The target is replication factor A protein 3 from a fungus of the Hymenochaetaceae, the small subunit of a complex that binds single-stranded DNA. The site spans a short helical stretch near its N terminus and the neighboring strands and loops, and the binder is an antibody Fv.

Target sequence: MENTPRVNSARLGDYVGRTVRLVGEVKRVKDLSAIVQATDMGQVEVKLTTKGDIESVESSFIEVIGTVEDANVMKLHGCINFGQCDLDLDLINFCINLSHDPKFAKIF

Starting Fv: VH: QVQLQQWGAGLLKPSETLSLTCAVYGVSVSDYRNYWIRQPPGKGLEWIGEIYPSGNTNYNPSLKSRVTISVDTSKNQFSLKLSSVTAADTAVYYCARYEVEPEGGSGREKEIWGQGTMVTVSS VL: DIQMTQSPSSLSASVGDRVTITCRASQSIGFSFNWYQQKPGKAPKLLIYAADSLASGVPSRFSGSGSGTDFTLTISSLQPEDFATYYCQQYSDNSRTFGQGTKLEIK

Predicted starting complex, target first:
């Protein structure tokens, strides 16, 4: 697969300076900042480049594609909006963690 | 229940290397980030740095040239080394870790802290 | 470094009072902001993360607000165990700067 790994909040710090994918729920949006709660329930700040990069509807699920600036901060490059749906975040989090295990890395 | 226990030498001479160890009980050291903070006597807090699940680190720029944080997964421990100490490095040193704990089904963040180690640098 | 300035540096209050402590960042930090409580001889305790989110196990009388540069900690009805020193912290960059602290004393 492409070198854009999926991460949860716990793994962000391992990827400072790199582009990653983060699945989560939009909790807050104000000005050019958003809070996304990742699949492991940790909160990540997402810096926006323009207003409207993320819809301001709380409880929307998204995948953020962005550069990690710090352990809790990403800069948005793009996102996929899943809308208000019933995602199995625990299963997604399990798959994310599995994809980072060296024994299973080739499958992903 | 998650707990941290820390140890290391508490009295150093200038130019020596500070070395502290923090053991993690109840969870894997690699589940979430772990970090070190210090507090000079009677003063505020200073973040030293942190280590992430894959072993990458991030350090306070003011200390970066002298700091090494590492993890030993076989012992479930992480450690701090601070080289070339001076009197300005006299402080209480804390290990800590980030966690997320379910509460009401929505998850809340939590921090677990070690008991602190007083390190004195004297001539 | 992003500087964090707390106000006031100390205050006295009675049990039951509503207490407000503020913190200002020298530049915008979005929501990347914590409040800590520290009692003498003890490690700090995380109270509020992401500017307004209550950490696990923290009583609901504590609340946080703000974004960007101006942040507020409020204790709605002060309890005897709340007398402590409070620190703000930014985590928007790797300096992770703390404020100088606010000492809350019993009147």
């Amino acid at each position: 697969m492409e070198n854009t790994p999926r991460v949860n909040s716990a793994r962000l710090g391992d990827y400072v300076g790199r582009t990653v994918r983060l699945v989560g729920e939009v909790k807050r949006v104000k000005d050019l900042s958003a809070i996304v709660q990742a699949t492991d329930m940790g909160q990540v700040e997402v810096k926006l480049t323009t207003k409207g990069d993320i819809e301001s509807v709380e409880s929307s699920f998204i995948e953020v594609i962005g550069t990690v600036e710090d352990a809790n901060v990403m800069k948005l490059h793009g996102c996929i909006n899943f809308g208000q749906c019933d995602l199995d975040l625990d299963l997604i989090n399990f798959c994310i963690n599995l994809s980072h295990d060296p024994k299973f890395a080739k499958i992903f | 229940q998650v707990q941290l226990q820390q140890w290391g030498a508490g009295l150093l001479k200038p130019s020596e290397t500070l070395s502290l160890t923090c053991a993690v009980y109840g969870v894997s050291v690699s589940d979430y980030r772990n970090y070190w903070i210090r507090q000079p006597p009677g003063k505020g807090l200073e973040w030293i740095g942190e280590i992430y699940p894959s072993g990458n680190t991030n350090y306070n720029p003011s200390l970066k040239s002298r700091v090494t944080i590492s993890v030993d997964t076989s012992k479930n421990q992480f450690s701090l080394k601070l080289s070339s100490v001076t009197a300005a490095d006299t402080a209480v040193y804390y290990c800590a870790r980030y966690e997320v704990e379910p509460e009401g089904g929505s998850g809340r963040e939590k921090e677990i802290w070690g008991q602190g180690t007083m390190v004195t640098v004297s001539s | 470094d992003i500087q964090m300035t707390q106000s006031p540096s100390s205050l006295s209050a009675s049990v039951g009072d509503r207490v407000t402590i503020t913190c200002r960042a020298s530049q915008s930090i979005g929501f990347s902001f914590n409040w800590y409580q520290q009692k003498p001889g003890k490690a700090p305790k995380l109270l509020i993360y992401a500017a307004d989110s209550l950490a696990s196990g923290v009583p609901s009388r504590f609340s946080g607000s703000g974004s960007g540069t101006d942040f507020t900690l409020t204790i709605s009805s002060l309890q005897p165990e709340d007398f402590a020193t409070y620190y703000c912290q930014q985590y928007s960059d790797n300096s992770r700067t703390f404020g100088q602290g606010t000492k809350l004393e019993i009147k």

Target and binder are modeled together, so every structure and outcome here is a prediction, not a measurement. Numbering runs sequentially along each chain. Binder residues carry a VH or VL label, and unlabeled residues belong to the target. Each candidate is built on and compared with the template, the best design so far.

## Candidate 1

VH R33H, S54H and E109Q alter hydrogen-bonding residues: VH Arg33 bonds to Asn72, VH Ser54 to Asp14, and VH Glu109 to the Gln43 backbone. Predicted binding is much weaker, and no reliable pose emerges. Histidine may be too short to replace the arginine or too bulky to replace the serine, but the effects cannot be separated.

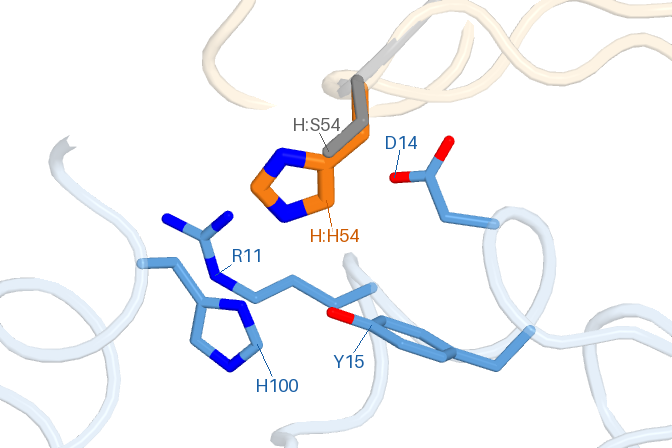
VH S54H is overlaid on the template pose near Arg11, Asp14 and Tyr15, with the old side chain gray, the new one orange and the target blue. Throughout, dashed lines are the polar contacts of just the one model drawn; the description keeps to bonds found in a majority of the models.

## Candidate 2

VH Y52P replaces a ring that rests on Gly13, Asp14 and Ala71, while VL S92T enlarges a serine grazing Lys47, Asp70 and Val73. The predicted effect is strongly negative, with the Fv's placement uncertain. Proline plausibly removes a broad packing surface and distorts CDR-H2.

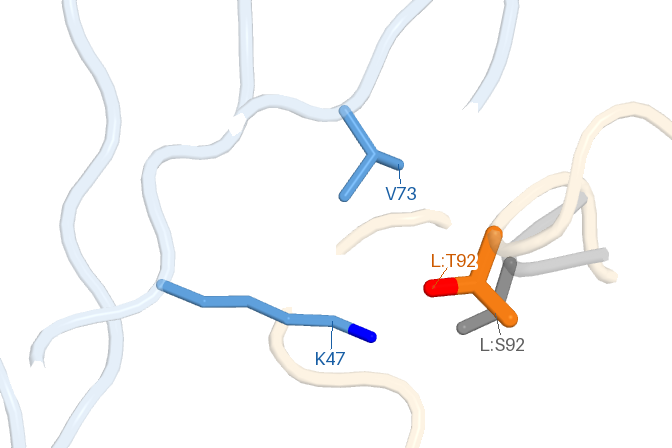
VL S92T is overlaid on the template pose beside Lys47 and Val73.

## Candidate 3

The changes are VH N56Q, VH S106P and VL Y49S. VH Asn56 hydrogen-bonds to Asp14, VH Ser106 brushes Gln37 and Met41, and VL Tyr49 lies against Gln43. The combination is computed to be highly unfavorable and yields no dependable complex. Glutamine keeps the amide, but its extra carbon may spoil the fit to Asp14, and the lost tyrosine could also matter.

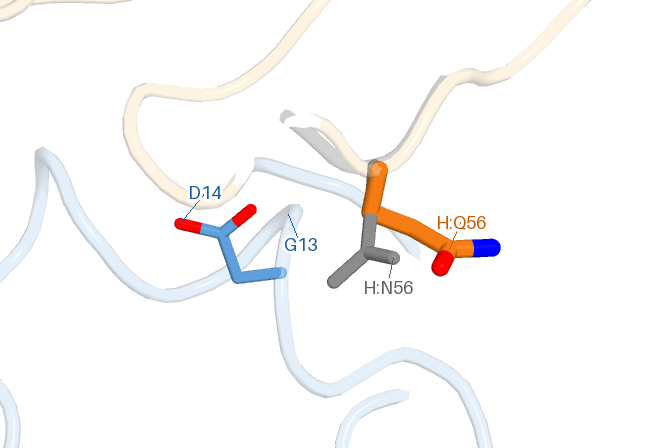
VH N56Q is shown on the template pose with Gly13 and Asp14.

## Candidate 4

VH N56Y alters the same Asp14 partner, alongside VL G30K and S92T. VL Gly30 skims Ser33 and Glu45, and VL Ser92 skims Lys47, Asp70 and Val73. Predicted binding is far weaker, without a trustworthy pose. Both replacements of VH Asn56 are larger, so its pocket may be tight, though neither is tested alone.

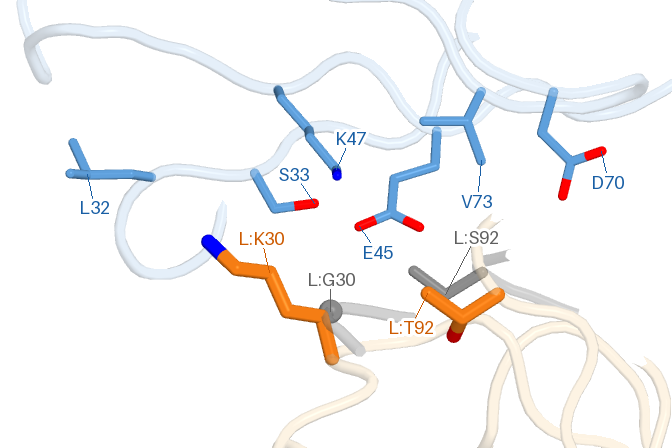
VL G30K and S92T appear with Ser33, Glu45, Lys47, Asp70 and Val73.

## Candidate 5

VH Y52F takes the hydroxyl off the ring covering Gly13, Asp14 and Ala71, and VL Y49E replaces the tyrosine against Gln43. The predicted effect is sharply negative, and the docking is unresolved. Trading an aromatic surface for a charge is the more drastic step, but a role for the hydroxyl cannot be excluded.

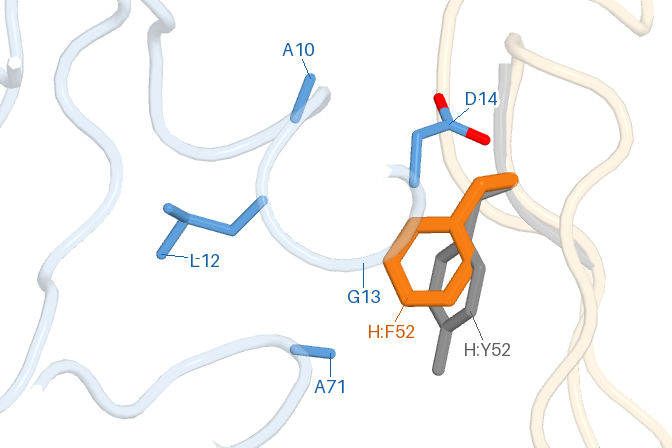
VH Y52F is superimposed on the template pose near Ala10, Gly13, Asp14 and Ala71.

## Candidate 6

VH Y32W enlarges the ring touching Ala10, and VH Y52A trims the one over Gly13, Asp14 and Ala71. This pair is computed to be very unfavorable, leaving no credible pose. Alanine probably leaves a gap against the helical stretch, while tryptophan may crowd it.

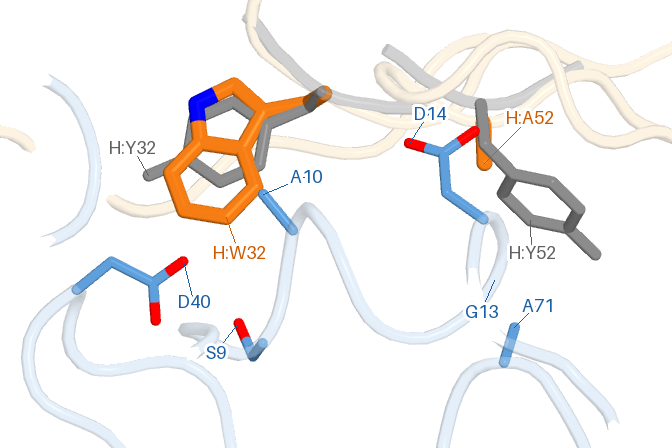
VH Y32W and Y52A are placed on the template pose near Ala10, Gly13, Asp14 and Ala71.

## Candidate 7

VH G105L comes with VL Y91K and S92E. VH Gly105 has no consistent contact, VL Tyr91 leans on Asn72, and VL Ser92 lies at the edge of Lys47, Asp70 and Val73. Predicted binding comes out much weaker, with no settled orientation. Losing the ring and bringing an acid near Asp70 are both possible causes.

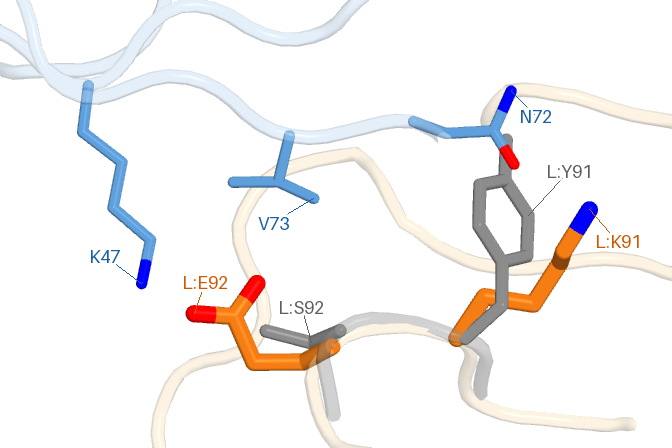
VL Y91K and S92E are overlaid on the template pose beside Lys47, Asn72 and Val73.

## Candidate 8

VH Y32Q replaces the tyrosine on Ala10, and VH V100I lengthens the CDR-H3 valine on Met41. The predicted effect is positive, and this becomes the template. VH Gln32 only grazes Ala10, while VH Ile100 packs against Asp40 as well as Met41. The added carbon likely fills space along this loop, although either change could contribute.

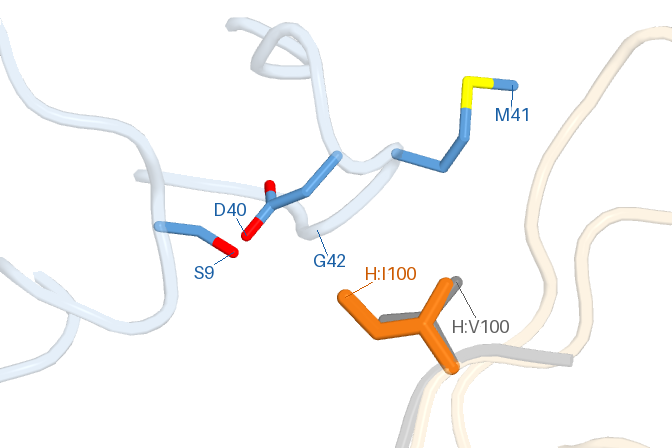
VH V100I is shown with Ser9, Asp40, Met41 and Gly42.

## Candidate 9

Next are VH P53Q, VH E109S and VL S32K. VH Pro53 sits on Ala10, VH Glu109 bonds to the Gln43 backbone, and VL Ser32 bonds to Glu45. Predicted binding is far weaker, and the pose is uncertain. Lysine complements Glu45 in charge but may be too long for this close contact, while serine may fall short of Gln43.

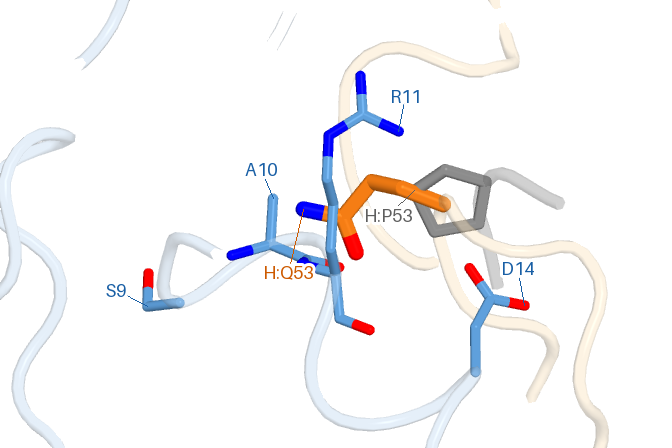
VH P53Q is overlaid on the template pose near Ser9, Ala10, Arg11 and Asp14.

## Candidate 10

VH Y98L joins VL F31M and R96E. VH Tyr98 brushes Ser9 and Gly42, VL Phe31 covers Arg28, Ser33 and Ile35 while its backbone bonds to Glu45, and VL Arg96 forms a salt bridge with Asp70. The set is computed to be strongly unfavorable, with no convincing complex. Charge reversal is a natural suspect, since it would turn attraction to Asp70 into repulsion.

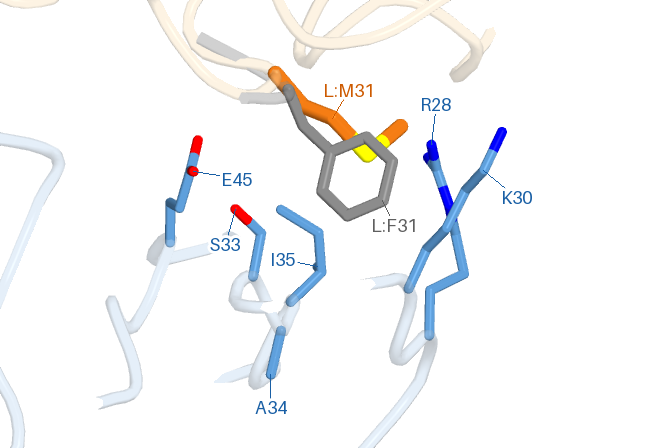
VL F31M is placed on the template pose among Arg28, Lys30, Ser33, Ile35 and Glu45.

## Candidate 11

VH S54G removes a side chain hydrogen-bonded to Asp14, and VL D93N neutralizes a residue with no lasting target contact. The predicted effect is heavily negative, and no reliable pose is found. The contacts do not explain so large a response to such small changes.

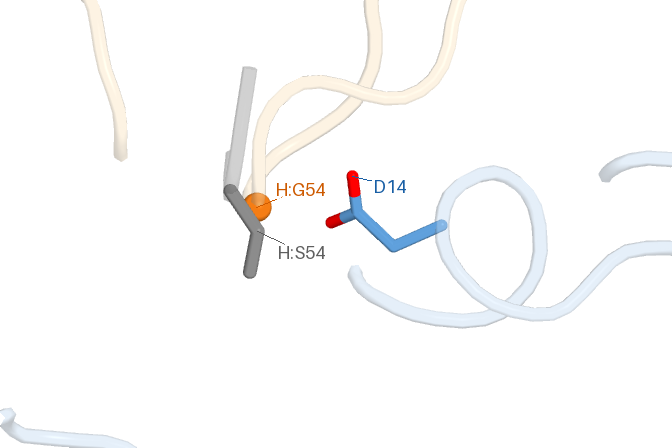
VH S54G is shown on the template pose beside Asp14.

## Candidate 12

VL F31H and S32L alter adjacent CDR-L1 residues: the ring over Arg28, Ser33 and Ile35, and the serine bonded to Glu45. Predicted binding is much weaker, with the arrangement left in doubt. The pair probably inverts the local chemistry, putting a polar ring on Ile35 and a hydrocarbon beside a carboxylate.

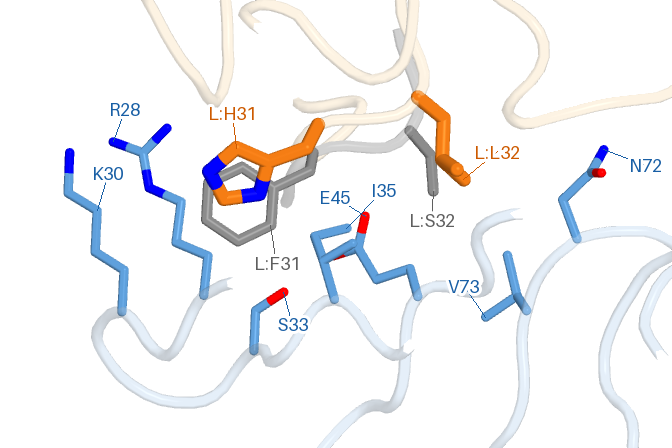
VL F31H and S32L appear with Arg28, Ser33, Ile35 and Glu45.

## Candidate 13

VH P102K, G105K and S106D add charges to CDR-H3. VH Pro102 makes no regular contact, and VH Gly105 and VH Ser106 just reach Met41. The trio is computed to be favorable and is carried forward as the template.

VH Lys102 forms a salt bridge with Asp90, VH Asp106 hydrogen-bonds to Gln37, and VH Lys105 lightly touches Met41 and Asp86. VH Gln32 also settles onto Ala10. A loosely engaged loop seems to gain polar partners at little cost, though no single change can take the credit.

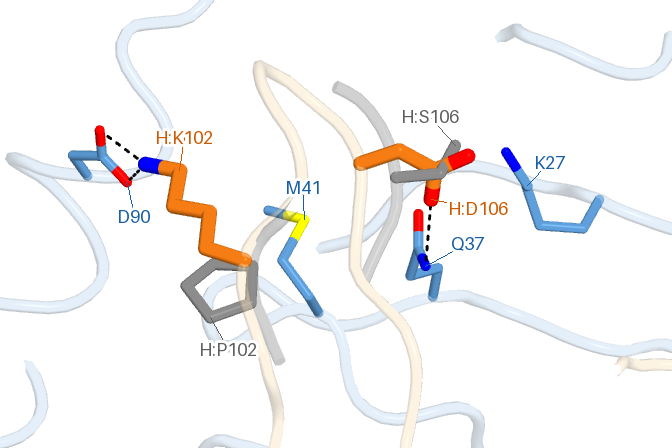
VH P102K and S106D are shown with Lys27, Gln37, Met41 and Asp90.

## Candidate 14

VH S54G again removes the hydroxyl bonded to Asp14, now with VL A55G, at a position lacking steady contact. Predicted binding is essentially unchanged, so the template stays. VH Gly54 keeps its backbone bond to Asp14, VH Gly55 adds one, and VH Asn56 shifts a bond from the Asp14 backbone to that of Gly13. These may offset the lost hydroxyl and reduced packing on Ala10 and Asp14.

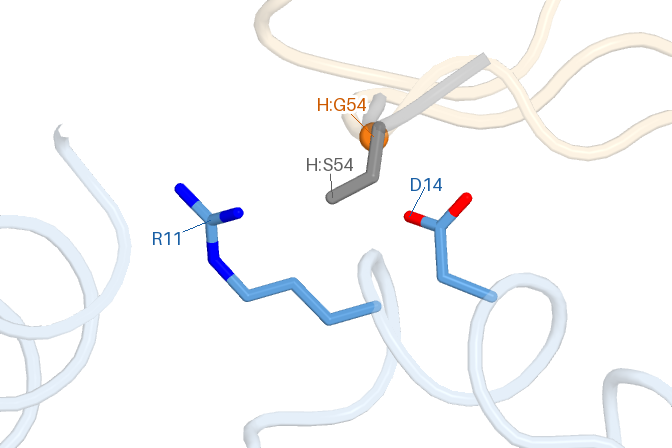
VH S54G appears beside Arg11 and Asp14.

## Candidate 15

VL F31L replaces the ring on Arg28, Ser33, Ala34 and Ile35, and VL N94G replaces a residue with a backbone hydrogen bond to Asp70. The predicted effect is negative. VL Leu31 packs on Lys30, Ser33 and Ile35 and retains the backbone bond to Glu45. VL Gly94 merely brushes Glu69 and Asp70, and VH Asn58 loses its bond to Asp70 too. A looser hold there may outweigh gains elsewhere, including a salt bridge from VH Asp106 to Lys27.

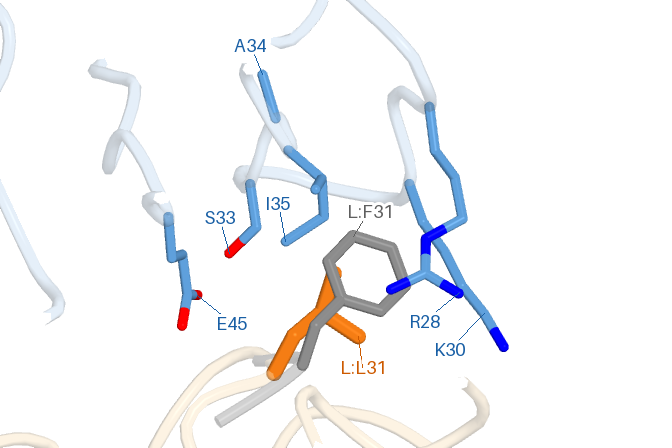
VL F31L is shown among Arg28, Lys30, Ser33, Ala34, Ile35 and Glu45.

## Candidate 16

VH S54G, VL F31L and VL D93N alter the serine on Asp14, the ring over Ile35 and its neighbors, and an aspartate grazing Asp70. The predicted effect is neutral, and the template is kept. Backbone bonds to Asp14 and Glu45 persist, VL Leu31 packs on Ser33 and Ile35, VL Asn93 brushes Lys47, and VH Asp106 trades Gln37 for Lys27.

Leucine is tolerated here even though VH Asn58 again loses Asp70, which points toward VL N94G in candidate 15. Candidate 11's pair is tolerated too, so its effect appears to depend on the surrounding sequence.

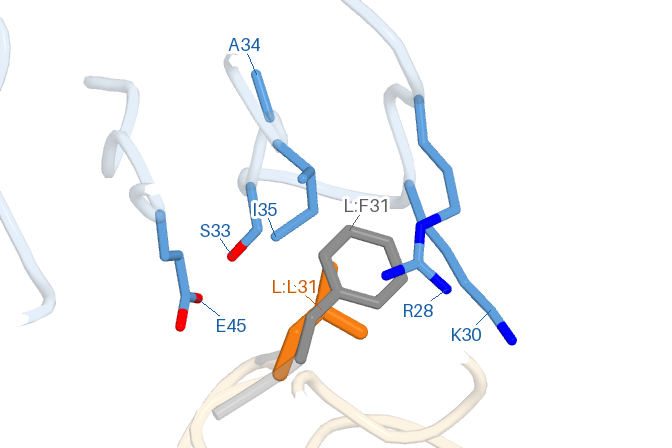
VL F31L appears with Arg28, Lys30, Ser33, Ala34, Ile35 and Glu45.

## The overall best

Candidate 13 is the best design, carrying VH Y32Q, V100I, P102K, G105K and S106D with VL unchanged. Its predicted binding is far stronger than the starting Fv's, and its interface is modeled with confidence.

Final Fv: VH: QVQLQQWGAGLLKPSETLSLTCAVYGVSVSDQRNYWIRQPPGKGLEWIGEIYPSGNTNYNPSLKSRVTISVDTSKNQFSLKLSSVTAADTAVYYCARYEIEKEGKDGREKEIWGQGTMVTVSS VL: DIQMTQSPSSLSASVGDRVTITCRASQSIGFSFNWYQQKPGKAPKLLIYAADSLASGVPSRFSGSGSGTDFTLTISSLQPEDFATYYCQQYSDNSRTFGQGTKLEIK

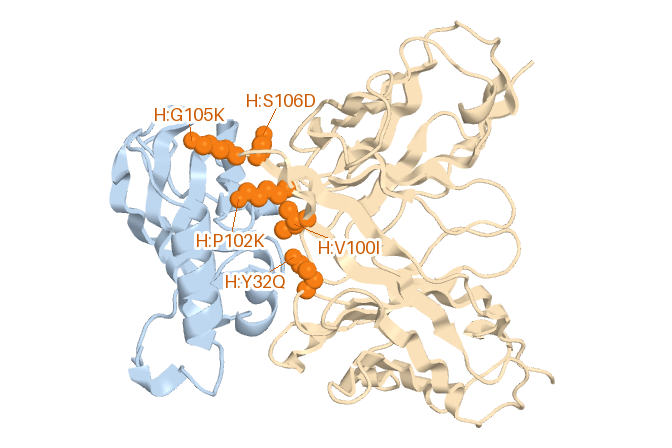
The whole final complex shows the target in pale blue, the binder in pale orange and the changed side chains as orange spheres.

The predictions favor keeping the central contacts and extending from CDR-H3. Around Ala10, Gly13 and Asp14, that means VH Tyr52 and VH Pro53 for packing, VH Asn56 for hydrogen bonds, and a small residue at VH 54. Asp70 and Asn72 suit VL Arg96, VL Asn94, VL Tyr91 and VH Arg33. Along the strands, the models prefer a hydrophobe at VL 31, serine at VL 32 for Glu45, and VL Asp52 opposite Arg28, with VL Tyr49 and VH Glu109 holding Gln43. In CDR-H3, they favor isoleucine at VH 100 against Met41, lysine at VH 102 toward Asp90, and aspartate at VH 106 near Gln37.

Since changes always come in groups, the cautions are inferences. The predictions argue against new acids near Asp70, bulkier residues at the close contacts with Asp14 and Glu45, glycine at VL 94, and removing the tyrosines at VH 52, VL 49 or VL 91.